# A helical minibinder on the acidic face of YceD

A glutamate projects from a strand of the target, the large ribosomal RNA subunit accumulation protein YceD from Methylothermaceae, amid other acidic residues and patches of hydrophobic surface. A 73-residue minibinder was modelled against this site. All structures and binding effects here were computed, and none was measured.

Target sequence: MRLPELIDPLQCVAKGRRWVGRLPLARLPRLVGMITNPDEVVTVDLRFERRDRVAAVTGFVRGELEVICQRCLAPLRIAVDSPVSLGVVTSIEEGDRLPEAFEPLLLEEDRIPFSDIVEDELILAIPDIPKHAHCQPAKTCSADAGVEEAVAADDPFAALARLKTKQDRQRG

Starting binder: DILRLIVVILKVIRKLMKKSSVLSKNTRHKVIEIYIKAKKIFRRGAEDEEEVFEFFMELPEQLQELIKEILRN

This is the structural model for those sequences.
Amino acid sequence: MRLPELIDPLQCVAKGRRWVGRLPLARLPRLVGMITNPDEVVTVDLRFERRDRVAAVTGFVRGELEVICQRCLAPLRIAVDSPVSLGVVTSIEEGDRLPEAFEPLLLEEDRIPFSDIVEDELILAIPDIPKHAHCQPAKTCSADAGVEEAVAADDPFAALARLKTKQDRQRG
Amino acid sequence: DILRLIVVILKVIRKLMKKSSVLSKNTRHKVIEIYIKAKKIFRRGAEDEEEVFEFFMELPEQLQELIKEILRN
């Protein structure tokens, strides 16, 4: 199946569209500078449908990316199997009402590139510091770039998890 | 450089948004607002360095420190 270039997500939802196909990585302008396998493709299966009160985009993006290992500087393959669960919204307030399972896809215009959805998931699937499990540092390693210590114990992620206490008061 | 910054911001905010059900309504709204704004910058390819840095400087201090630590690695 040939994937579209531009879509109207709300119209796709209204019609119950489903797109299944292969998307060349070379067509992804934000991604191509991050990878070394632009001649490969990824598999896309995205369904646009209303689920309850959500204009939903669900499915997956699957394939492999090749990037440069940050330890040995040789090619590293990353398997991507990213689920897609988007709620199409036209305002931030509508996004507030989305179930937790859906990420907001805010529409500022009626039509968006279909590939934007796919490219977002691919870029976000790349680890922050891609490295082989076992490899030797490249010869250009003159000590790490000054980052040796472990992340501090007071992780802001943990601090935000403590906002649960406010919810307990809200219930009381 | 700039693309890496916005990607790290987006990943951190995405994780926070997935925990949004345990947050207060005001905090949840701010997290979603930040996510949507980060996503806009991310989709434009983060070509405006000044926009990305201004966005970063407007984030809560705790998020700024976390993101700085990630980028140091």

That glutamate, Glu103, met Arg14 from the binder's first helix and Tyr35 from its second. The starting binder served as the current lead until a design bettered it.

## The first helix and the flanks

With lysine in place of Val8 and tyrosine in place of Leu23, the binder was predicted to prove about equivalent. Lys8 rested against the target's Asp128, which valine had only grazed, while position 23 found no lasting partner. The pose shifted and binder Leu71 reached target Phe157, but neither mutation was kept.

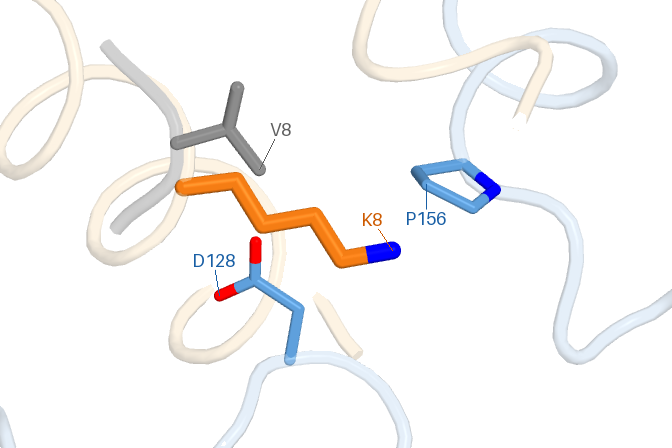
Lysine (orange) in place of Val8 (gray), with the binders superposed and target Asp128 and Pro156 in blue. Only one of the repeated predictions is pictured each time, with dashes for its possible hydrogen bonds; the discussion ignores those that don't recur across predictions.

Given valine in place of Leu16 and glutamine in place of Glu33, the binder was expected to hold the target about equally tightly. Valine lost the target's Phe157 and Leu160, while glutamine stayed against its Ile92. New contacts elsewhere may have compensated, and the current lead stood.

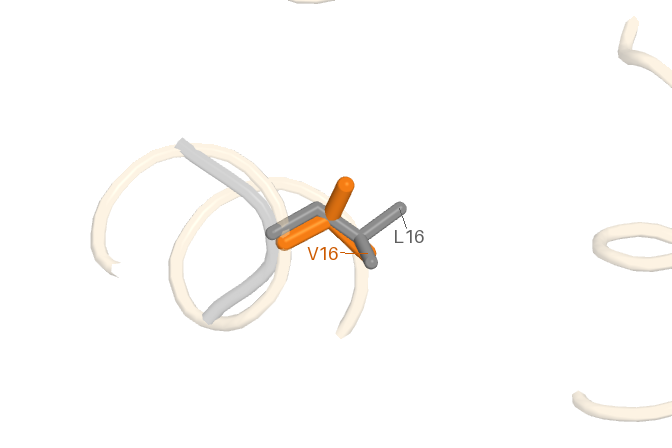
Valine in place of Leu16, with the binders superposed.

With threonine in place of Leu66, predicted binding was roughly maintained. The fourth helix gave up leucine's contact with target Pro156, apparently a minor one, and the mutation was set aside.

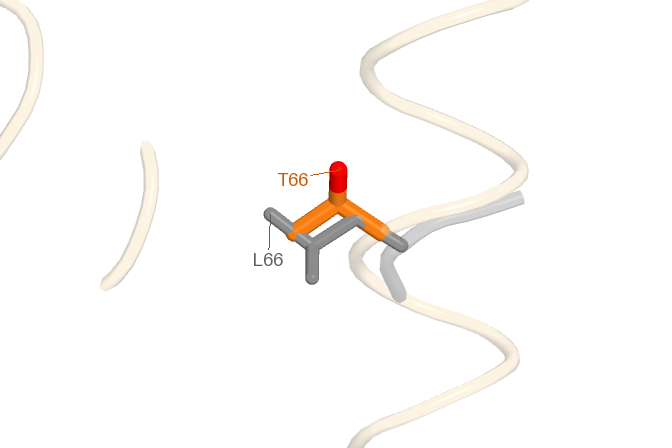
Threonine in place of Leu66, with the binders superposed.

## Along the paired helices

Tyrosine in place of Phe42, together with alanine in place of Ile70, made a far inferior binder in the prediction. Tyr42 kept the backbone hydrogen bond to target Arg30 but left target Asp120, and the pose moved. Position 70 only brushed target Asp128 either way. Either the added hydroxyl or the lost isoleucine bulk could have been responsible, and both mutations were dropped.

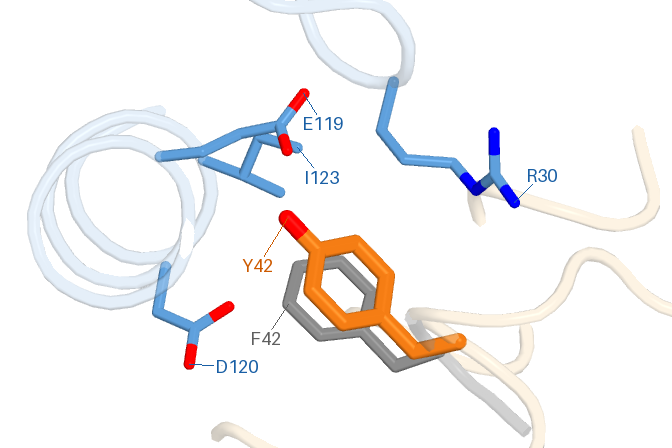
Tyrosine in place of Phe42, superposed, with target Arg30, Glu119, Asp120 and Ile123.

Were leucine adopted in place of Ser20, the model indicated, the target would be held far more weakly. Both side chains merely skimmed target Glu100, so the contacts did not explain the loss. Serine stayed.

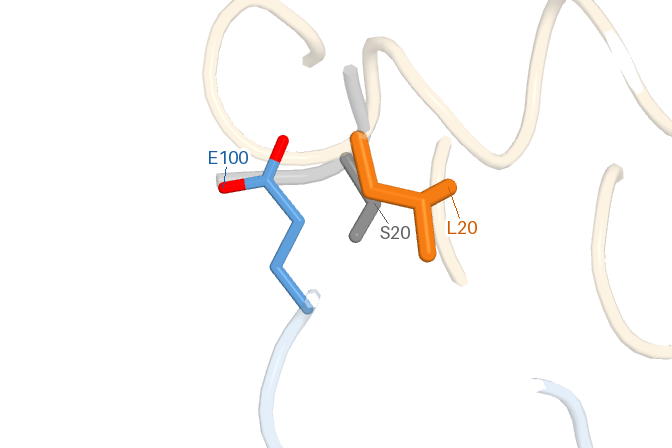
Leucine in place of Ser20, beside target Glu100.

With tyrosine in place of Lys11 and arginine in place of His29, computed binding was greatly reduced. Lys11 had lain against the target's Leu124, hydrogen-bonded to its Ile126 backbone and formed a salt bridge with its Asp128. His29 had hydrogen-bonded to target Asp96. Tyrosine cannot supply lysine's charge, but this rejected design could not be placed reliably, and neither mutation could be singled out.

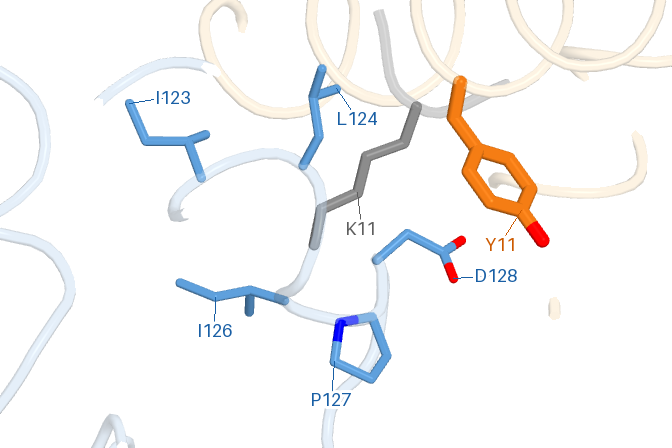
Tyrosine in place of Lys11, with target Ile123, Leu124, Ile126, Pro127 and Asp128.

## The acidic centre

With alanine in place of Arg14 and tyrosine in place of Lys39, the binder was predicted to be far inferior. The mutations removed the charges that had paired Arg14 with target Glu103 and Glu121, and Lys39 with target Asp120. No trustworthy pose emerged, and the pair was discarded.

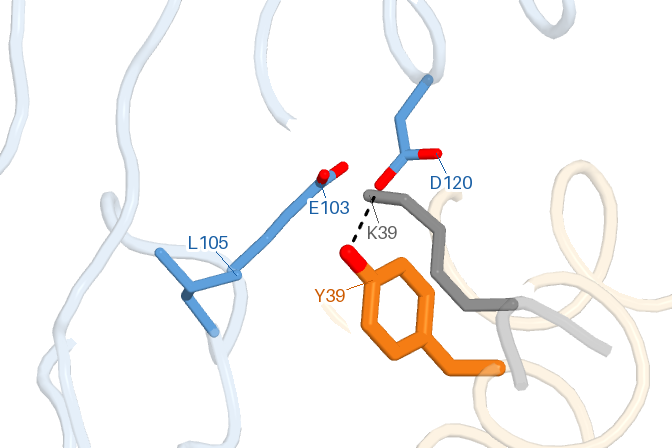
Tyrosine in place of Lys39, with target Glu103, Leu105 and Asp120.

Given methionine in place of both Arg14 and Glu33, the binder was expected to hold the target far more weakly. In a shifted pose, Met14 lay against target Leu124 without arginine's salt bridges, and Met33 hardly reached target Ile92. This design was also discarded. Both designs lacking Arg14 had fared badly, suggesting that its charge mattered, although neither isolated it.

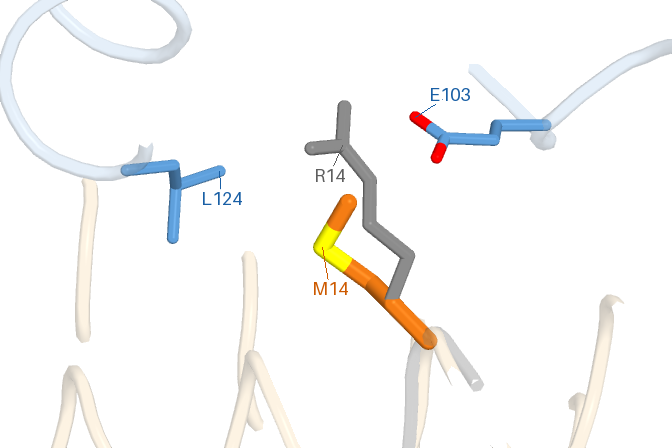
Methionine in place of Arg14, superposed, with target Glu103 and Leu124.

With arginine in place of Lys40, modelled binding was essentially maintained. Arginine reproduced the packing and salt bridge with target Glu108, so either cation seemed to serve. Lysine remained.

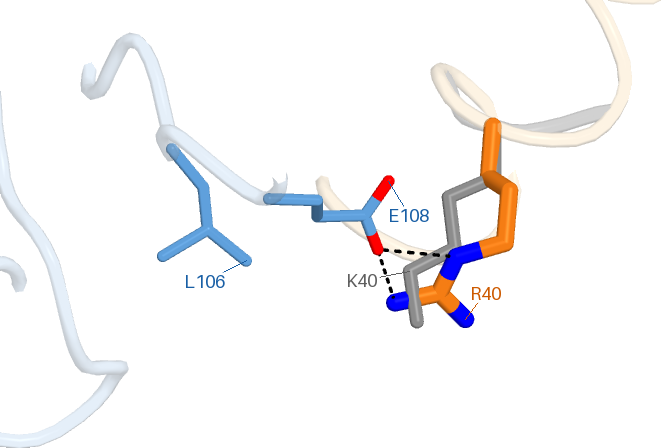
Arginine in place of Lys40, superposed, with target Leu106 and Glu108.

With methionine installed in place of Lys39, the binder was predicted to prove superior, and it became the current lead. Methionine stayed against target Asp120 without the salt bridge, while binder Val7 eased away from target Ile123. Binder Arg43 already paired with Asp120, so a neutral chain may have filled the space without the cost of desolvating another charge.

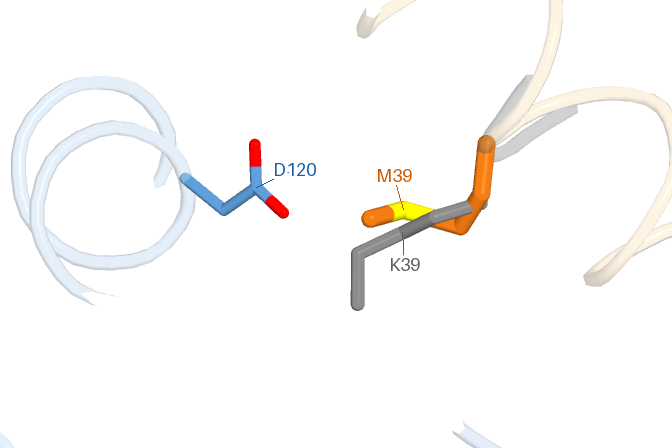
Methionine in place of Lys39, superposed, with target Asp120.

## Around the target's Glu100 loop

Were asparagine adopted in place of Ser20, the calculation suggested, the target would be held about as tightly. Asparagine settled against target Glu100, but the pose shifted and other contacts lapsed, including binder Arg28's hydrogen bond to the target's Asp96 backbone. It was not kept, though the position seemed to tolerate a polar residue better than leucine.

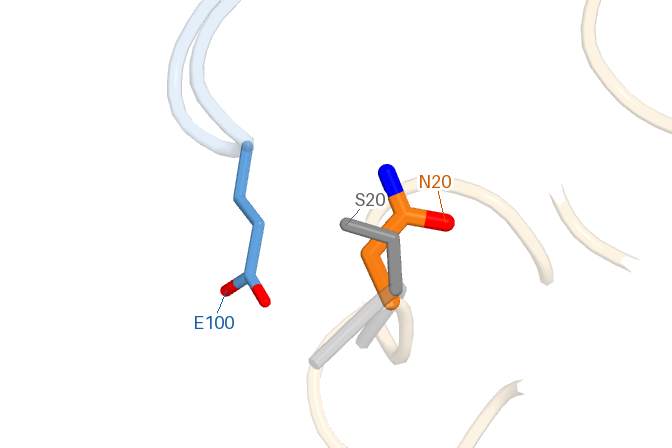
Asparagine in place of Ser20, beside target Glu100.

With alanine in place of Val7 and leucine in place of Met17, predicted binding was enhanced, and both joined Met39 in the current lead. Position 7 remained marginal, and Leu17 gave up methionine's close fit against target Glu103 and Pro104. The binder resettled, shedding some contacts while its Ser21 gained a backbone hydrogen bond to target Glu100 and its Lys68 and Ile70 met target Leu160 and Asp128, respectively. The benefit may have come from that repositioning, with neither mutation separately creditable.

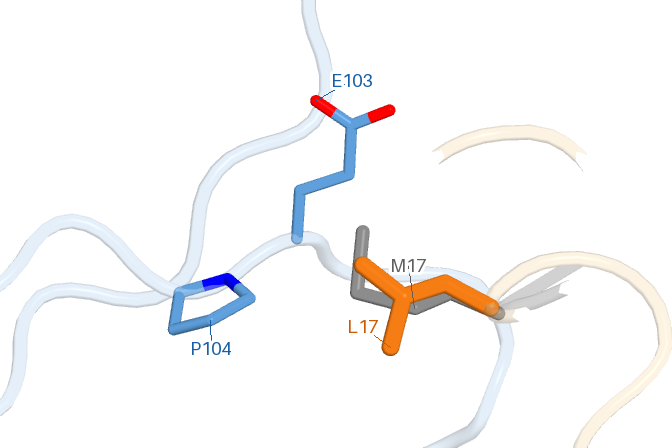
Leucine in place of Met17, with target Glu103 and Pro104.

## The second helix and its surroundings

With arginine in place of Val22 and leucine in place of Phe42, the modelled binder proved about equivalent. Position 22 stayed free of the target. Leu42 kept the backbone hydrogen bond to the target's Arg30 and the fit against its Asp120, Ile123 and Leu124, suggesting that an aromatic ring was unnecessary. The current lead was unchanged.

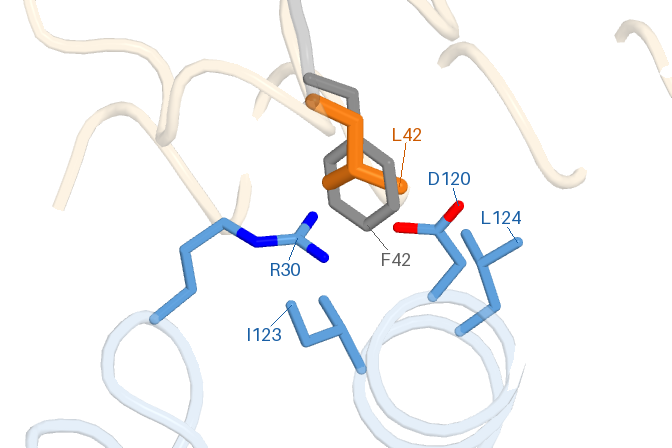
Leucine in place of Phe42, with target Arg30, Asp120, Ile123 and Leu124.

Given leucine in place of Ala46, the binder was expected to hold the target more weakly. Neither residue engaged the target consistently from this loop, leaving the loss unexplained by contacts. Alanine stayed.

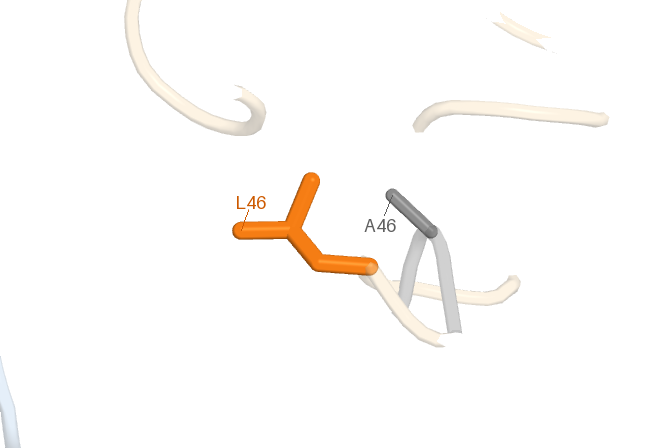
Leucine in place of Ala46.

With valine in place of Ile32, computed binding was roughly maintained. The shorter branch still covered target Gly95, although binder Lys68 and Leu71 left target Leu160. Isoleucine was retained.

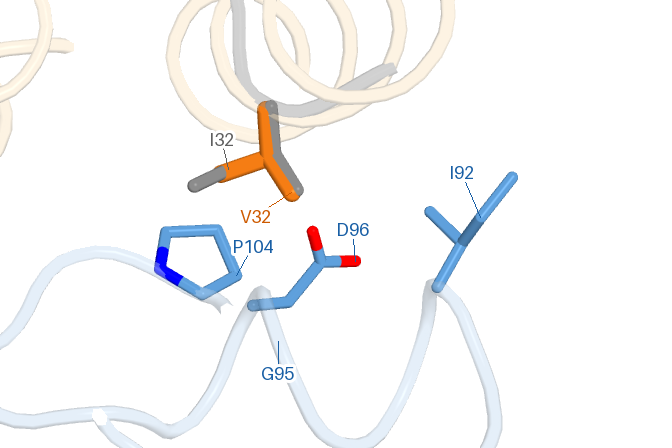
Valine in place of Ile32, with target Ile92, Gly95, Asp96 and Pro104.

With histidine installed in place of Tyr35, the binder was predicted to be about equivalent. Despite a shifted pose, histidine preserved the hydrogen bond to target Glu103 and the contact with target Pro104. Either polar ring apparently suited the spot, and tyrosine stayed.

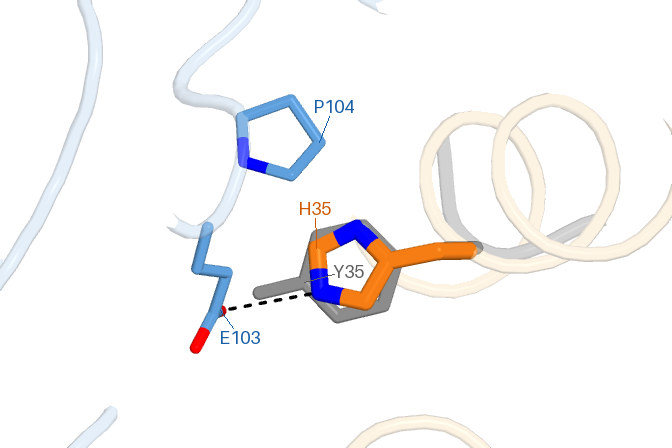
Histidine in place of Tyr35, with target Glu103 and Pro104.

## The binder's C-terminus

Were isoleucine adopted in place of Arg72 and glutamine in place of Asn73, the target would, by prediction, be held about equally tightly. Isoleucine removed a positive charge near target Lys164 but lost most of the contact with target Phe157, effects that perhaps cancelled. Gln73 only grazed target Ile129. Neither was carried forward.

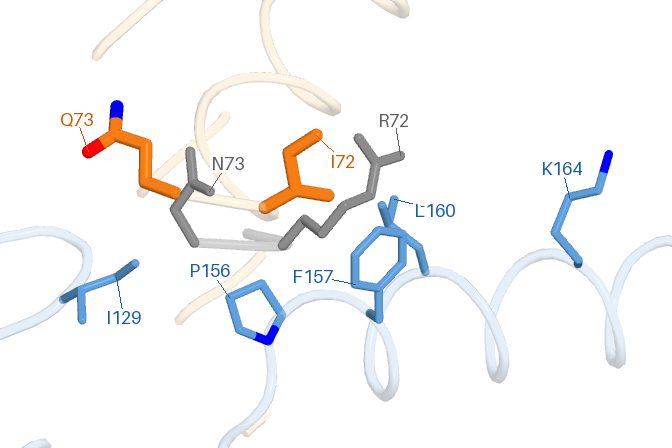
Isoleucine and glutamine in place of Arg72 and Asn73, with target Ile129, Pro156, Phe157, Leu160 and Lys164.

## The whole interface

The best design carried alanine in place of Val7, leucine in place of Met17 and methionine in place of Lys39. It was predicted to bind far better than the start, with a confidently modelled interface.

Final binder: DILRLIAVILKVIRKLLKKSSVLSKNTRHKVIEIYIKAMKIFRRGAEDEEEVFEFFMELPEQLQELIKEILRN

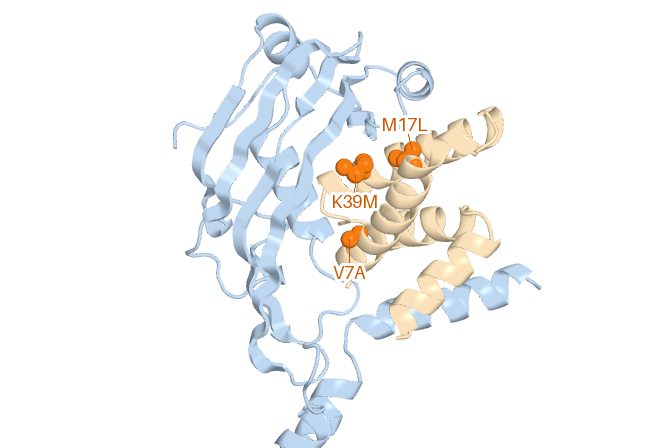
The final complex, with the target pale blue, the binder pale orange and its mutated Ala7, Leu17 and Met39 as orange spheres.

The predictions favored a binder that met the target's carboxylates with well-placed cations: Lys11 at Asp128, Arg14 at Glu103 and Glu121, lysine or arginine at position 40 facing Glu108, and Arg43 at Asp120. Binder position 39, however, did better with methionine than with lysine.

Around those charges, the favored binder placed Leu10 on target Leu124, Ile36 on target Ile92, Pro104 and Leu106, and a branched hydrophobic residue at position 32 over target Gly95. It had a hydrogen-bonding ring at position 35 and phenylalanine or leucine at position 42, while its third and fourth helices covered target Leu163 and Leu160.

The predictions disfavored leucine at binder positions 20 and 46, however peripheral those looked. Less certainly, since the mutations came in pairs, they argued against tyrosine at position 42 and against giving up the charge of Lys11 or Arg14.